The target was an ANTAR domain-containing protein from Streptomyces, possibly just one domain of it: MAQPSHSAEPVDVGAGSDPGVELVQLRRAMRSRGTIDLARGVLMAAFALTPENAWTALVMTSQHTNIKLHRVAQQVVDSVGGVPLPQQVQKRLSAAVAHLASVDGEAGPERDGAAPR

The starting binder was an antibody Fv: VH: QVQLQESGPGLVKPSETLSLTCTVSGGSNGPILSSWIRQPPGKGLEWIGYINVWWFTLYNPSLKSRVTISVDTAKNQFSLNLNSVTAADTAVYYCARRGYDVSPSSGQSEVFAVWGQGTPVTVSS VL: DIVMTQSPLSLPVTPGEPASMSCRSSQSLLSSDGNSYLDWYLQKPGQSPQLLIYLASNRASGVSDRFSGSGSGTNFTLKISRVEAEDVGVYYCMQTFQAPHTFGPGTKVDIK

In silico complex, binder last:
Amino acid sequence: MAQPSHSAEPVDVGAGSDPGVELVQLRRAMRSRGTIDLARGVLMAAFALTPENAWTALVMTSQHTNIKLHRVAQQVVDSVGGVPLPQQVQKRLSAAVAHLASVDGEAGPERDGAAPR
Amino acid sequence: QVQLQESGPGLVKPSETLSLTCTVSGGSNGPILSSWIRQPPGKGLEWIGYINVWWFTLYNPSLKSRVTISVDTAKNQFSLNLNSVTAADTAVYYCARRGYDVSPSSGQSEVFAVWGQGTPVTVSS
Amino acid sequence: DIVMTQSPLSLPVTPGEPASMSCRSSQSLLSSDGNSYLDWYLQKPGQSPQLLIYLASNRASGVSDRFSGSGSGTNFTLKISRVEAEDVGVYYCMQTFQAPHTFGPGTKVDIK
């Protein structure tokens, strides 16, 4: 479903229920959850993660990049279509996955697998 | 239809580096993992590690950082280097890809896995 | 590391009869999505492994419906409803719940 342009509109939550405002807020919430779920699926495939660890990796990446969670998720989803994952997101995501692997077991922290040996 | 083929020397001397290459042919879909697995003679399978689409690598701790997996996208290849080999590294080495494909009948994602034919490697003087 | 065990290690079978084998993990492979992260592979003689079952119970594309997987958590079963000669080989379970990914020791299926 295409993202509408209503994301920039401020919403007033205090003055009685406006059905139009409530509908916009609901649509935004539904889109954000759908995108996050898709991004979790991408990470599960790309890193062989459980859904829990894919969620945690997204959250950690959002926290360490200071990019909102739904935007990190959208960048992950867009990367399947060929849009490059932003370098800071890719770096922080890889670090998050490596951290999760070290808590469960040993992991290789090197991001660039082409490093000389 | 994805196909994988391992290549590299079948005999490696102790203390040297084992280098293998996996050549990928055919189409690919979505996020994929490119993995190396080995099977010592008469024994089971041991996961070595993987490299993904963003060049993230994860290795089996049992190989004590002797392992490097890398990608050459121009040649559609990924490779394994295993340093300081001993007789315990004698095995058949497989490359494999695991990923997801959308089922035509259900529209839902399906897991797929394709393995190369395997290449025997002997570590001996 | 998650230790995978399989039983029996050797399974003589008669063509046309059912066969069953089990796999056990040292810790739960069950995730909050309700899936258990357990795959089954068959390695026929002289061949590389091929995927039969993923996420404990889903048949891979092109796999005969004679094969079925079941189980959850720590106990898993692979069944063959009617064994055929082409089913001979070693059956491995593998967990992808956490790294390192680990395989069971295999169940060798042979014709009696």

Below, H: and L: mark the antibody's heavy and light chains, each numbered sequentially, and residues without a prefix are the target's. Structures and outcomes were all computed rather than measured, with each change judged by how a structure prediction model scored the interface.

The site centered on a largely apolar helix ending in A45, A46 and F47. H:P31, H:L33 and H:Y100 lay against this stretch, while H:N52 and H:Y50 hydrogen-bonded to the backbone of A46 and F47, respectively. H:W54 reached between L43, F47, L85 and Q90, and H:F56 bridged F47 and the helix carrying S94, V97 and A98. The light chain covered T50, P51 and E52, just past the central helix.

The first trial combined H:P104G, L:Y37F and L:F97Y and was predicted to be beneficial. The pose shifted, and L:F37, now without a hydroxyl, touched T50 as well as P51. L:Y97 stayed on T50, H:G104 made no lasting contact, and L:S31 gave up its hydrogen bond to E52. A plain phenyl ring may have suited the threonine methyl and proline ring, though no mutation was isolated. All three entered the running best.

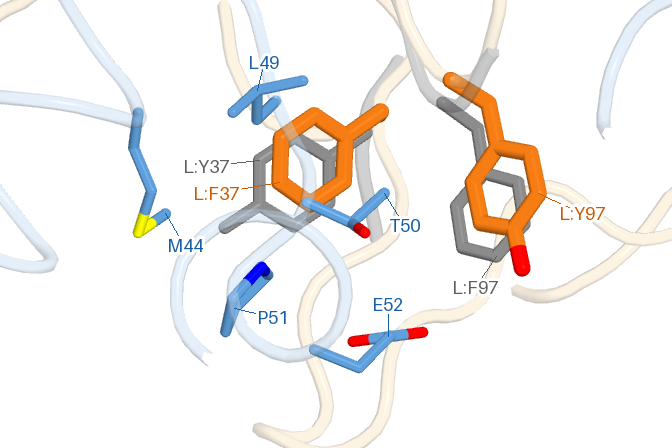
L:Y37F and L:F97Y beside M44, L49, T50, P51 and E52, with old side chains in gray, new ones in orange and target residues in blue. Here and below, any dashes link polar atoms that lie close in one sampled model; the text counts only contacts that most of the models share.

Trial 2, H:I32F alone, ranked higher and was carried forward. The isoleucine had made no steady contact, and the phenylalanine only grazed A45 and A46. More happened elsewhere: H:P31 exchanged A46 for V80, H:W54 reached L93, and L:F37 reached M44. The larger ring probably acted indirectly, reseating the antibody so that other apolar side chains fitted better.

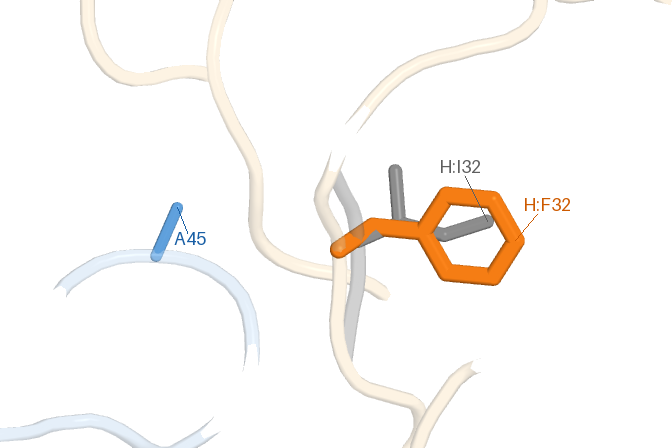
H:I32F next to A45.

In trial 3, H:G30H, H:P31D and L:D33N proved inferior by the score. H:P31 had rested on V42, A45 and V80, whereas the aspartate held no contact, as might be expected of a carboxylate facing an apolar patch. H:H30 still brushed V80 and L:N33 stayed on P51. H:F32 settled onto A45 and A46, but the recently gained L93 and M44 contacts disappeared.

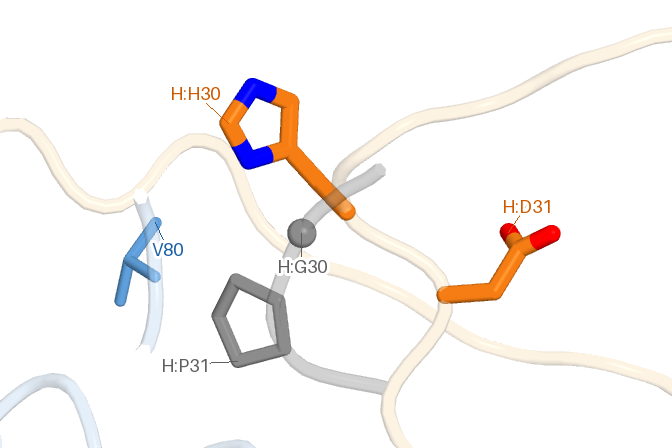
H:P31D and H:G30H near V80, with the old binder laid onto the new pose.

The fourth trial brought H:N52L, L:S32Y and L:F37D, and was computed to be strongly unfavorable. The model could not place the antibody reliably, so only the old contacts offered clues. Leucine could not reproduce the side-chain hydrogen bond from H:N52 to the A46 backbone, tyrosine replaced a small serine bonded to E52, and aspartate put a charge where a ring had covered M44, T50 and P51. Any of these could have been responsible.

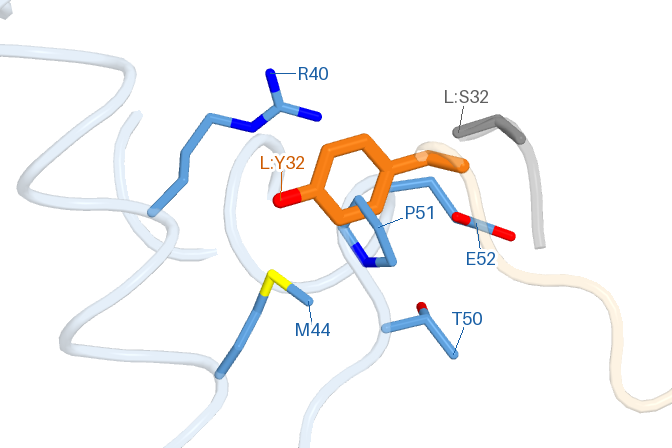
L:S32Y with R40, M44, T50, P51 and E52, the variant laid onto the earlier design's pose.

With H:G30N, H:P31G and H:V53I, trial 5 ranked lower. None of the new residues touched the target steadily, so the proline's packing on V42, A45 and V80 was again lost, and again H:F32 moved onto A45 and A46. Glycine carries no charge, which suggested that losing the proline's apolar surface or rigidity could be costly in itself.

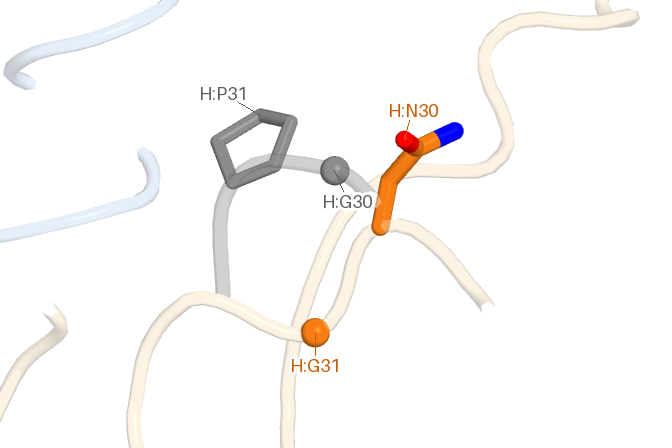
H:P31G and H:G30N, with the old binder laid onto the new pose and no target residue close enough to draw.

Trial 6 introduced H:W54M, L:D33I and L:A99G, a set predicted to be highly deleterious. No dependable pose emerged. L:D33 had touched only P51 and L:A99 had no steady contact, but H:W54 had packed against L43, A46, F47, L85, Q90 and L93. The tryptophan was the likeliest loss, since a thin, flexible methionine would struggle to fill the space of an indole.

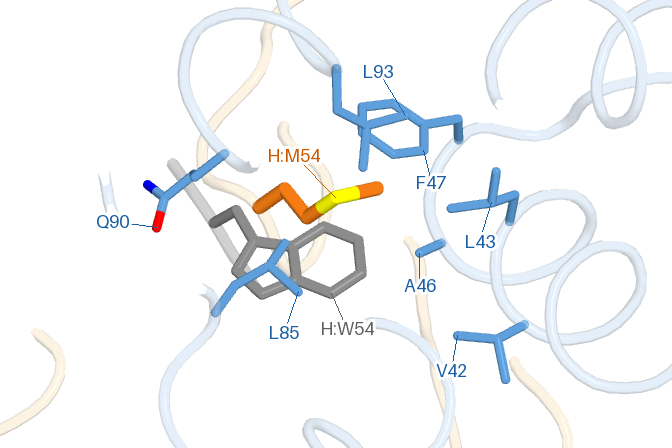
H:W54M among V42, L43, A46, F47, L85, Q90 and L93, the variant laid onto the earlier design's pose.

L:S32F, L:F37P and L:Q98T, in trial 7, ranked far lower. L:F32 leaned on E52 without the serine's hydrogen bonds, and L:P37 kept T50 but not M44 or P51. L:Y97 also left T50, and H:W54 left L93. The gains, including a hydrogen bond from L:T98 to the A101 backbone, apparently could not make up for the lost polar pairing and aromatic cover.

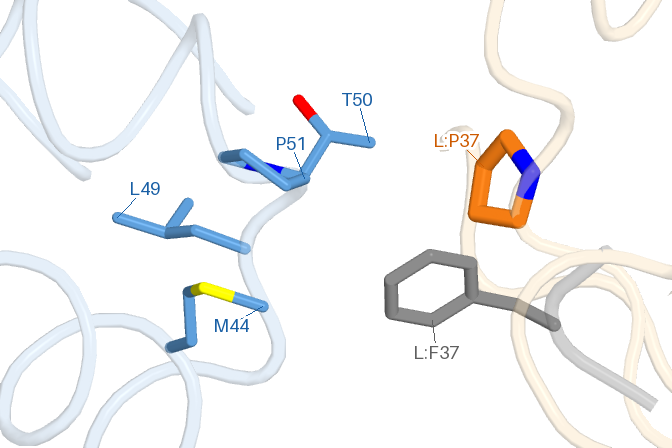
L:F37P beside M44, L49, T50 and P51.

Trial 8 made four mutations, H:P31I, L:F37W, L:Q98L and L:A99I, and was markedly inferior by the score. H:I31 kept the proline's partners and added A46, L:W37 traded P51 for L49, L:L98 lost a glancing contact with D104, and L:I99 found A101. H:W54 gained S79 but slipped off L93. These contacts did not readily explain so large a drop, although the added bulk may have disturbed the fit.

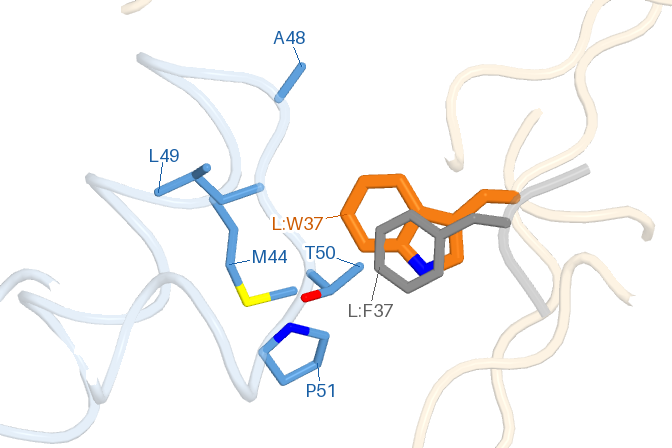
L:F37W beside M44, A48, L49, T50 and P51.

The ninth trial, H:V53L, H:G107L, H:S109P and L:A99H, was computed to be favorable, and all four joined the running best. None of these positions had held a steady contact, and afterward only H:L53 brushed A46. In the shifted pose, however, H:W54 added packing on V42 and a hydrogen bond to S79, while H:L33 moved from F47 to A46. Better seating of the tryptophan was a plausible cause, but it could not be assigned to one mutation.

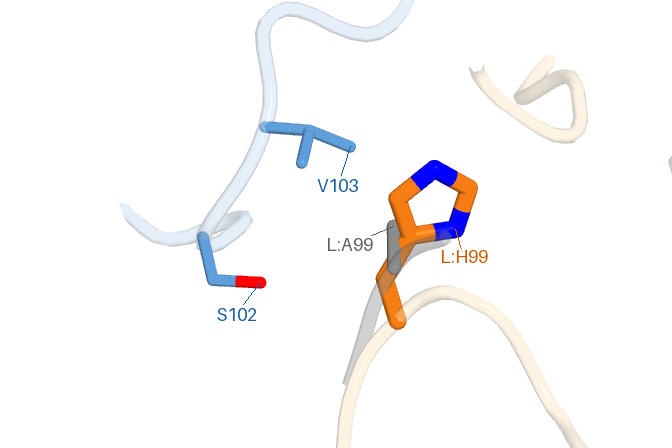
L:A99H near S102 and V103.

Trial 10 paired H:F56L with L:D33Y and L:F37L and ranked much lower, with no trustworthy placement of the antibody. H:F56 had spanned F47, S94, V97 and A98, and L:F37 had covered M44, T50 and P51. Leucine kept the apolar character at both places but perhaps lacked a ring's breadth. The bulky tyrosine, replacing an aspartate on P51, could also have contributed.

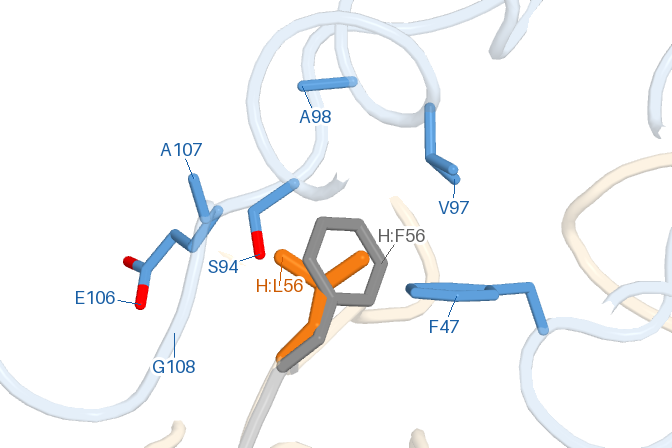
H:F56L with F47, S94, V97 and A98, the variant laid onto the earlier design's pose.

In trial 11, the single mutation H:L58H was predicted to be strongly deleterious. The leucine had only skimmed A101, and the histidine did the same with A101 and P109. As the pose shifted, nearby H:F56 lost A98. Such modest contact changes hardly accounted for the result, so the leucine may have mattered more as a support for CDR-H2 than as a contact.

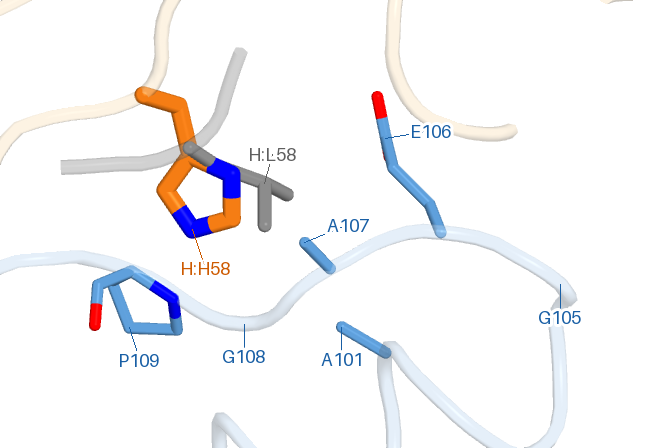
H:L58H near A101 and the stretch from G105 to P109.

H:P31N, H:F56Y, L:S32L and L:D33V made up trial 12, which was far inferior by the score. Its pose was too uncertain to read. The mutations put polar groups on the apolar patches around V42 and F47, and apolar side chains where L:S32 had bonded to E52 and L:D33 had met P51. That looked like a poor chemical match on both sides, though the individual costs remained unknown.

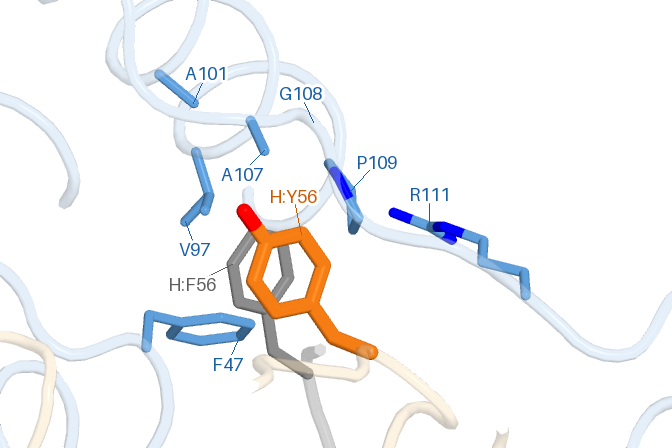
H:F56Y with F47, V97, A101 and residues of the target's tail, including P109 and R111.

Trial 13 tested H:P31E, H:S106Y, H:L107Q and L:H99W and was computed to be very unfavorable, leaving no convincing pose. Glutamate would have brought a charge to the proline's patch of V42, A45 and V80, and tyrosine might have crowded L38, where H:S106 had packed. H:L107 and L:H99 had no steady contacts to lose, though their replacements could have altered the loops.

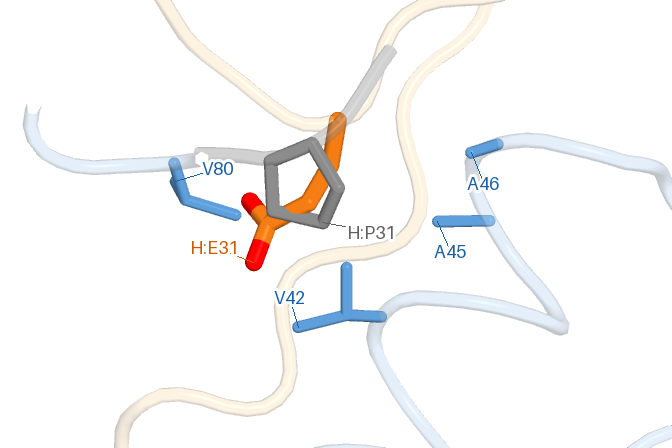
H:P31E beside V42, A45, A46 and V80.

H:L58P, alone in trial 14, ranked far lower. The proline grazed V103 and G105 instead of A101, and the effects spread across the interface, with H:Y100 losing G41 and L:F37 losing M44. Proline restricts the backbone and lacks an amide hydrogen, so it may have distorted this strand. Taken with the histidine result, this suggested that the leucine helped set the overall pose.

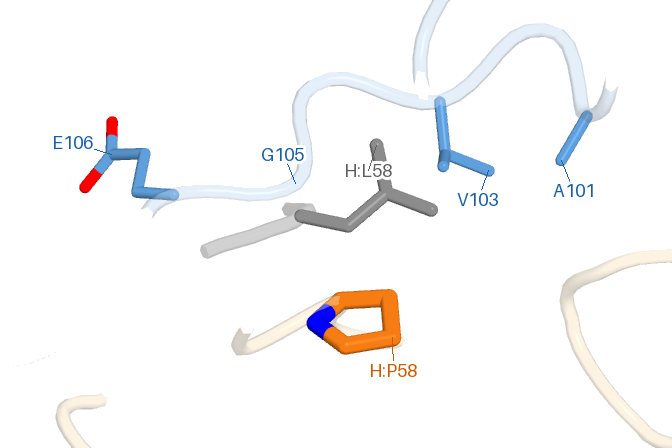
H:L58P near A101, V103, G105 and E106.

For trial 15 the mutations were H:G30E, H:N52W, H:Y100F and L:F37Y, together predicted to be severely deleterious. No reliable complex was obtained. Tryptophan at H:52 was the main suspect, since it replaced a compact amide that both packed on A46 and bonded to its backbone. The others added a charge near V80, removed a hydroxyl from the ring on G41 and A45, and restored the starting tyrosine at L:37.

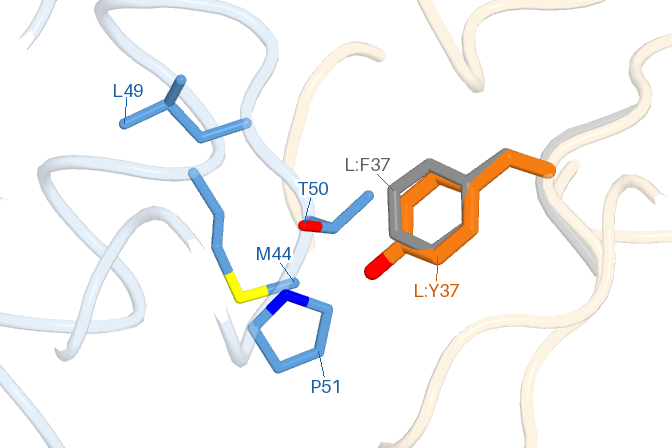
L:F37Y with M44, L49, T50 and P51, the variant laid onto the earlier design's pose.

Trial 16, with H:R98L, H:S106K and L:A56G, was inferior by the score. H:K106 only brushed L38, where the serine had packed, and the other two positions lacked steady contacts before and after. H:P31 gained A46, but H:F56 lost A98, H:Y100 lost G41 and L:S31 lost P51. Lysine may have suited L38 poorly, or the other mutations may have reshaped their loops.

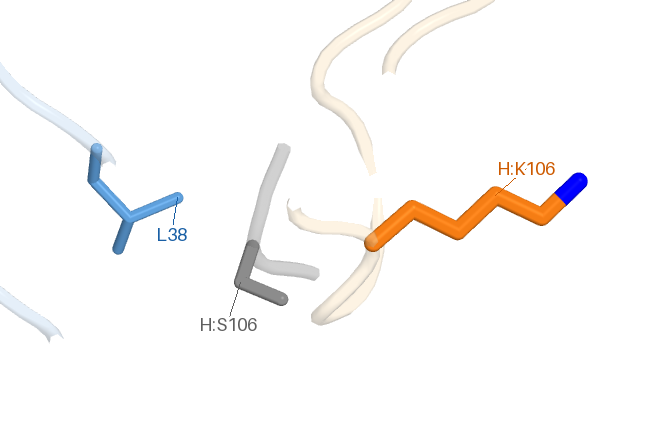
H:S106K next to L38.

Trial 17 combined H:N52W, H:W54A, H:L58N and H:Y100W, and ranked far lower, with no credible docking. Alanine would have largely emptied the pocket filled by H:W54 and could not form its hydrogen bond to S79. The set also removed the asparagine bonded to A46, replaced the sensitive H:L58 and enlarged the ring against G41 and A45, so several causes were likely.

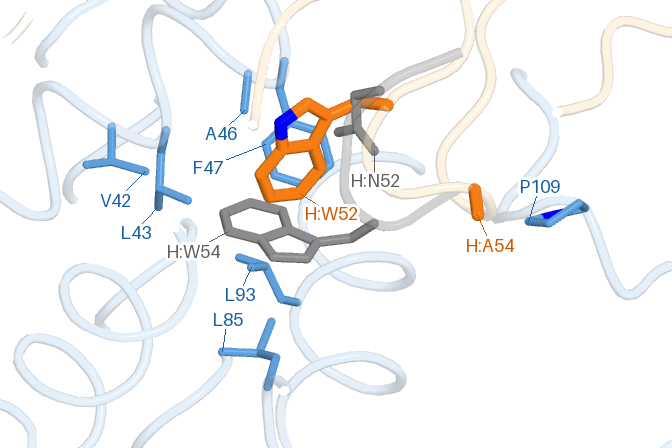
H:W54A and H:N52W with V42, L43, A46, F47, L85, L93 and P109, the variant laid onto the earlier design's pose.

The best design overall was that of trial 9, which ranked far higher than the start and had a confidently predicted interface. It carried H:I32F, H:V53L, H:P104G, H:G107L, H:S109P, L:Y37F, L:F97Y and L:A99H: VH: QVQLQESGPGLVKPSETLSLTCTVSGGSNGPFLSSWIRQPPGKGLEWIGYINLWWFTLYNPSLKSRVTISVDTAKNQFSLNLNSVTAADTAVYYCARRGYDVSGSSLQPEVFAVWGQGTPVTVSS VL: DIVMTQSPLSLPVTPGEPASMSCRSSQSLLSSDGNSFLDWYLQKPGQSPQLLIYLASNRASGVSDRFSGSGSGTNFTLKISRVEAEDVGVYYCMQTYQHPHTFGPGTKVDIK

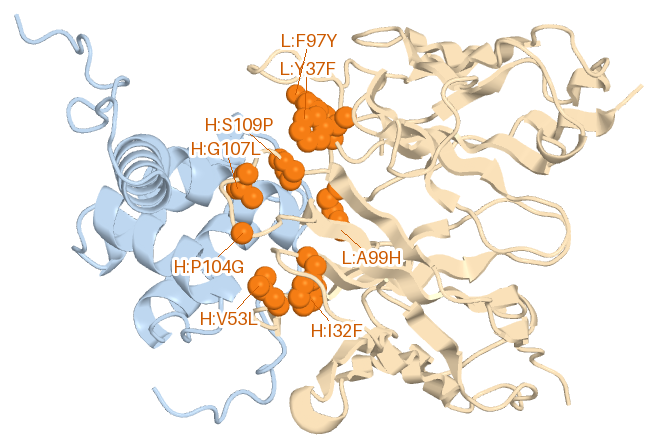
The whole final complex, with the target in pale blue, the binder in pale orange and side chains that differ from the start as orange spheres.

For this target, the predictions favored apolar, often aromatic side chains around the central helix, held by a few well-placed hydrogen bonds. H:W54 made the most extensive contacts, filling the pocket lined by V42, L43, A46, F47, V76, L85 and L93 and bonding to S79 and, through its backbone, Q90. H:F56 covered F47 and V97, H:P31 fitted V42, A45 and V80, and H:Y100 lay on G41 and A45. H:N52 and H:Y50 supplied polar partners for the backbone of A46 and F47. On the light chain, the preferred arrangement was phenylalanine at L:37 over M44, T50 and P51, an aromatic ring at L:97 on T50, and a small hydrogen-bonding serine at L:32 for E52.

The clearest single-mutation evidence favored phenylalanine at H:32 and leucine at H:58, although both barely met the target. The remaining preferences were inferred from contacts and combined mutations. These argued against shrinking the aromatic anchors, replacing H:P31, putting charge on the apolar patches, or swapping H:N52 and L:S32 for larger hydrophobic residues. Extra bulk was no guarantee of a higher rank, and the predicted gains came with modest shifts in contacts that left the existing anchors more fully engaged.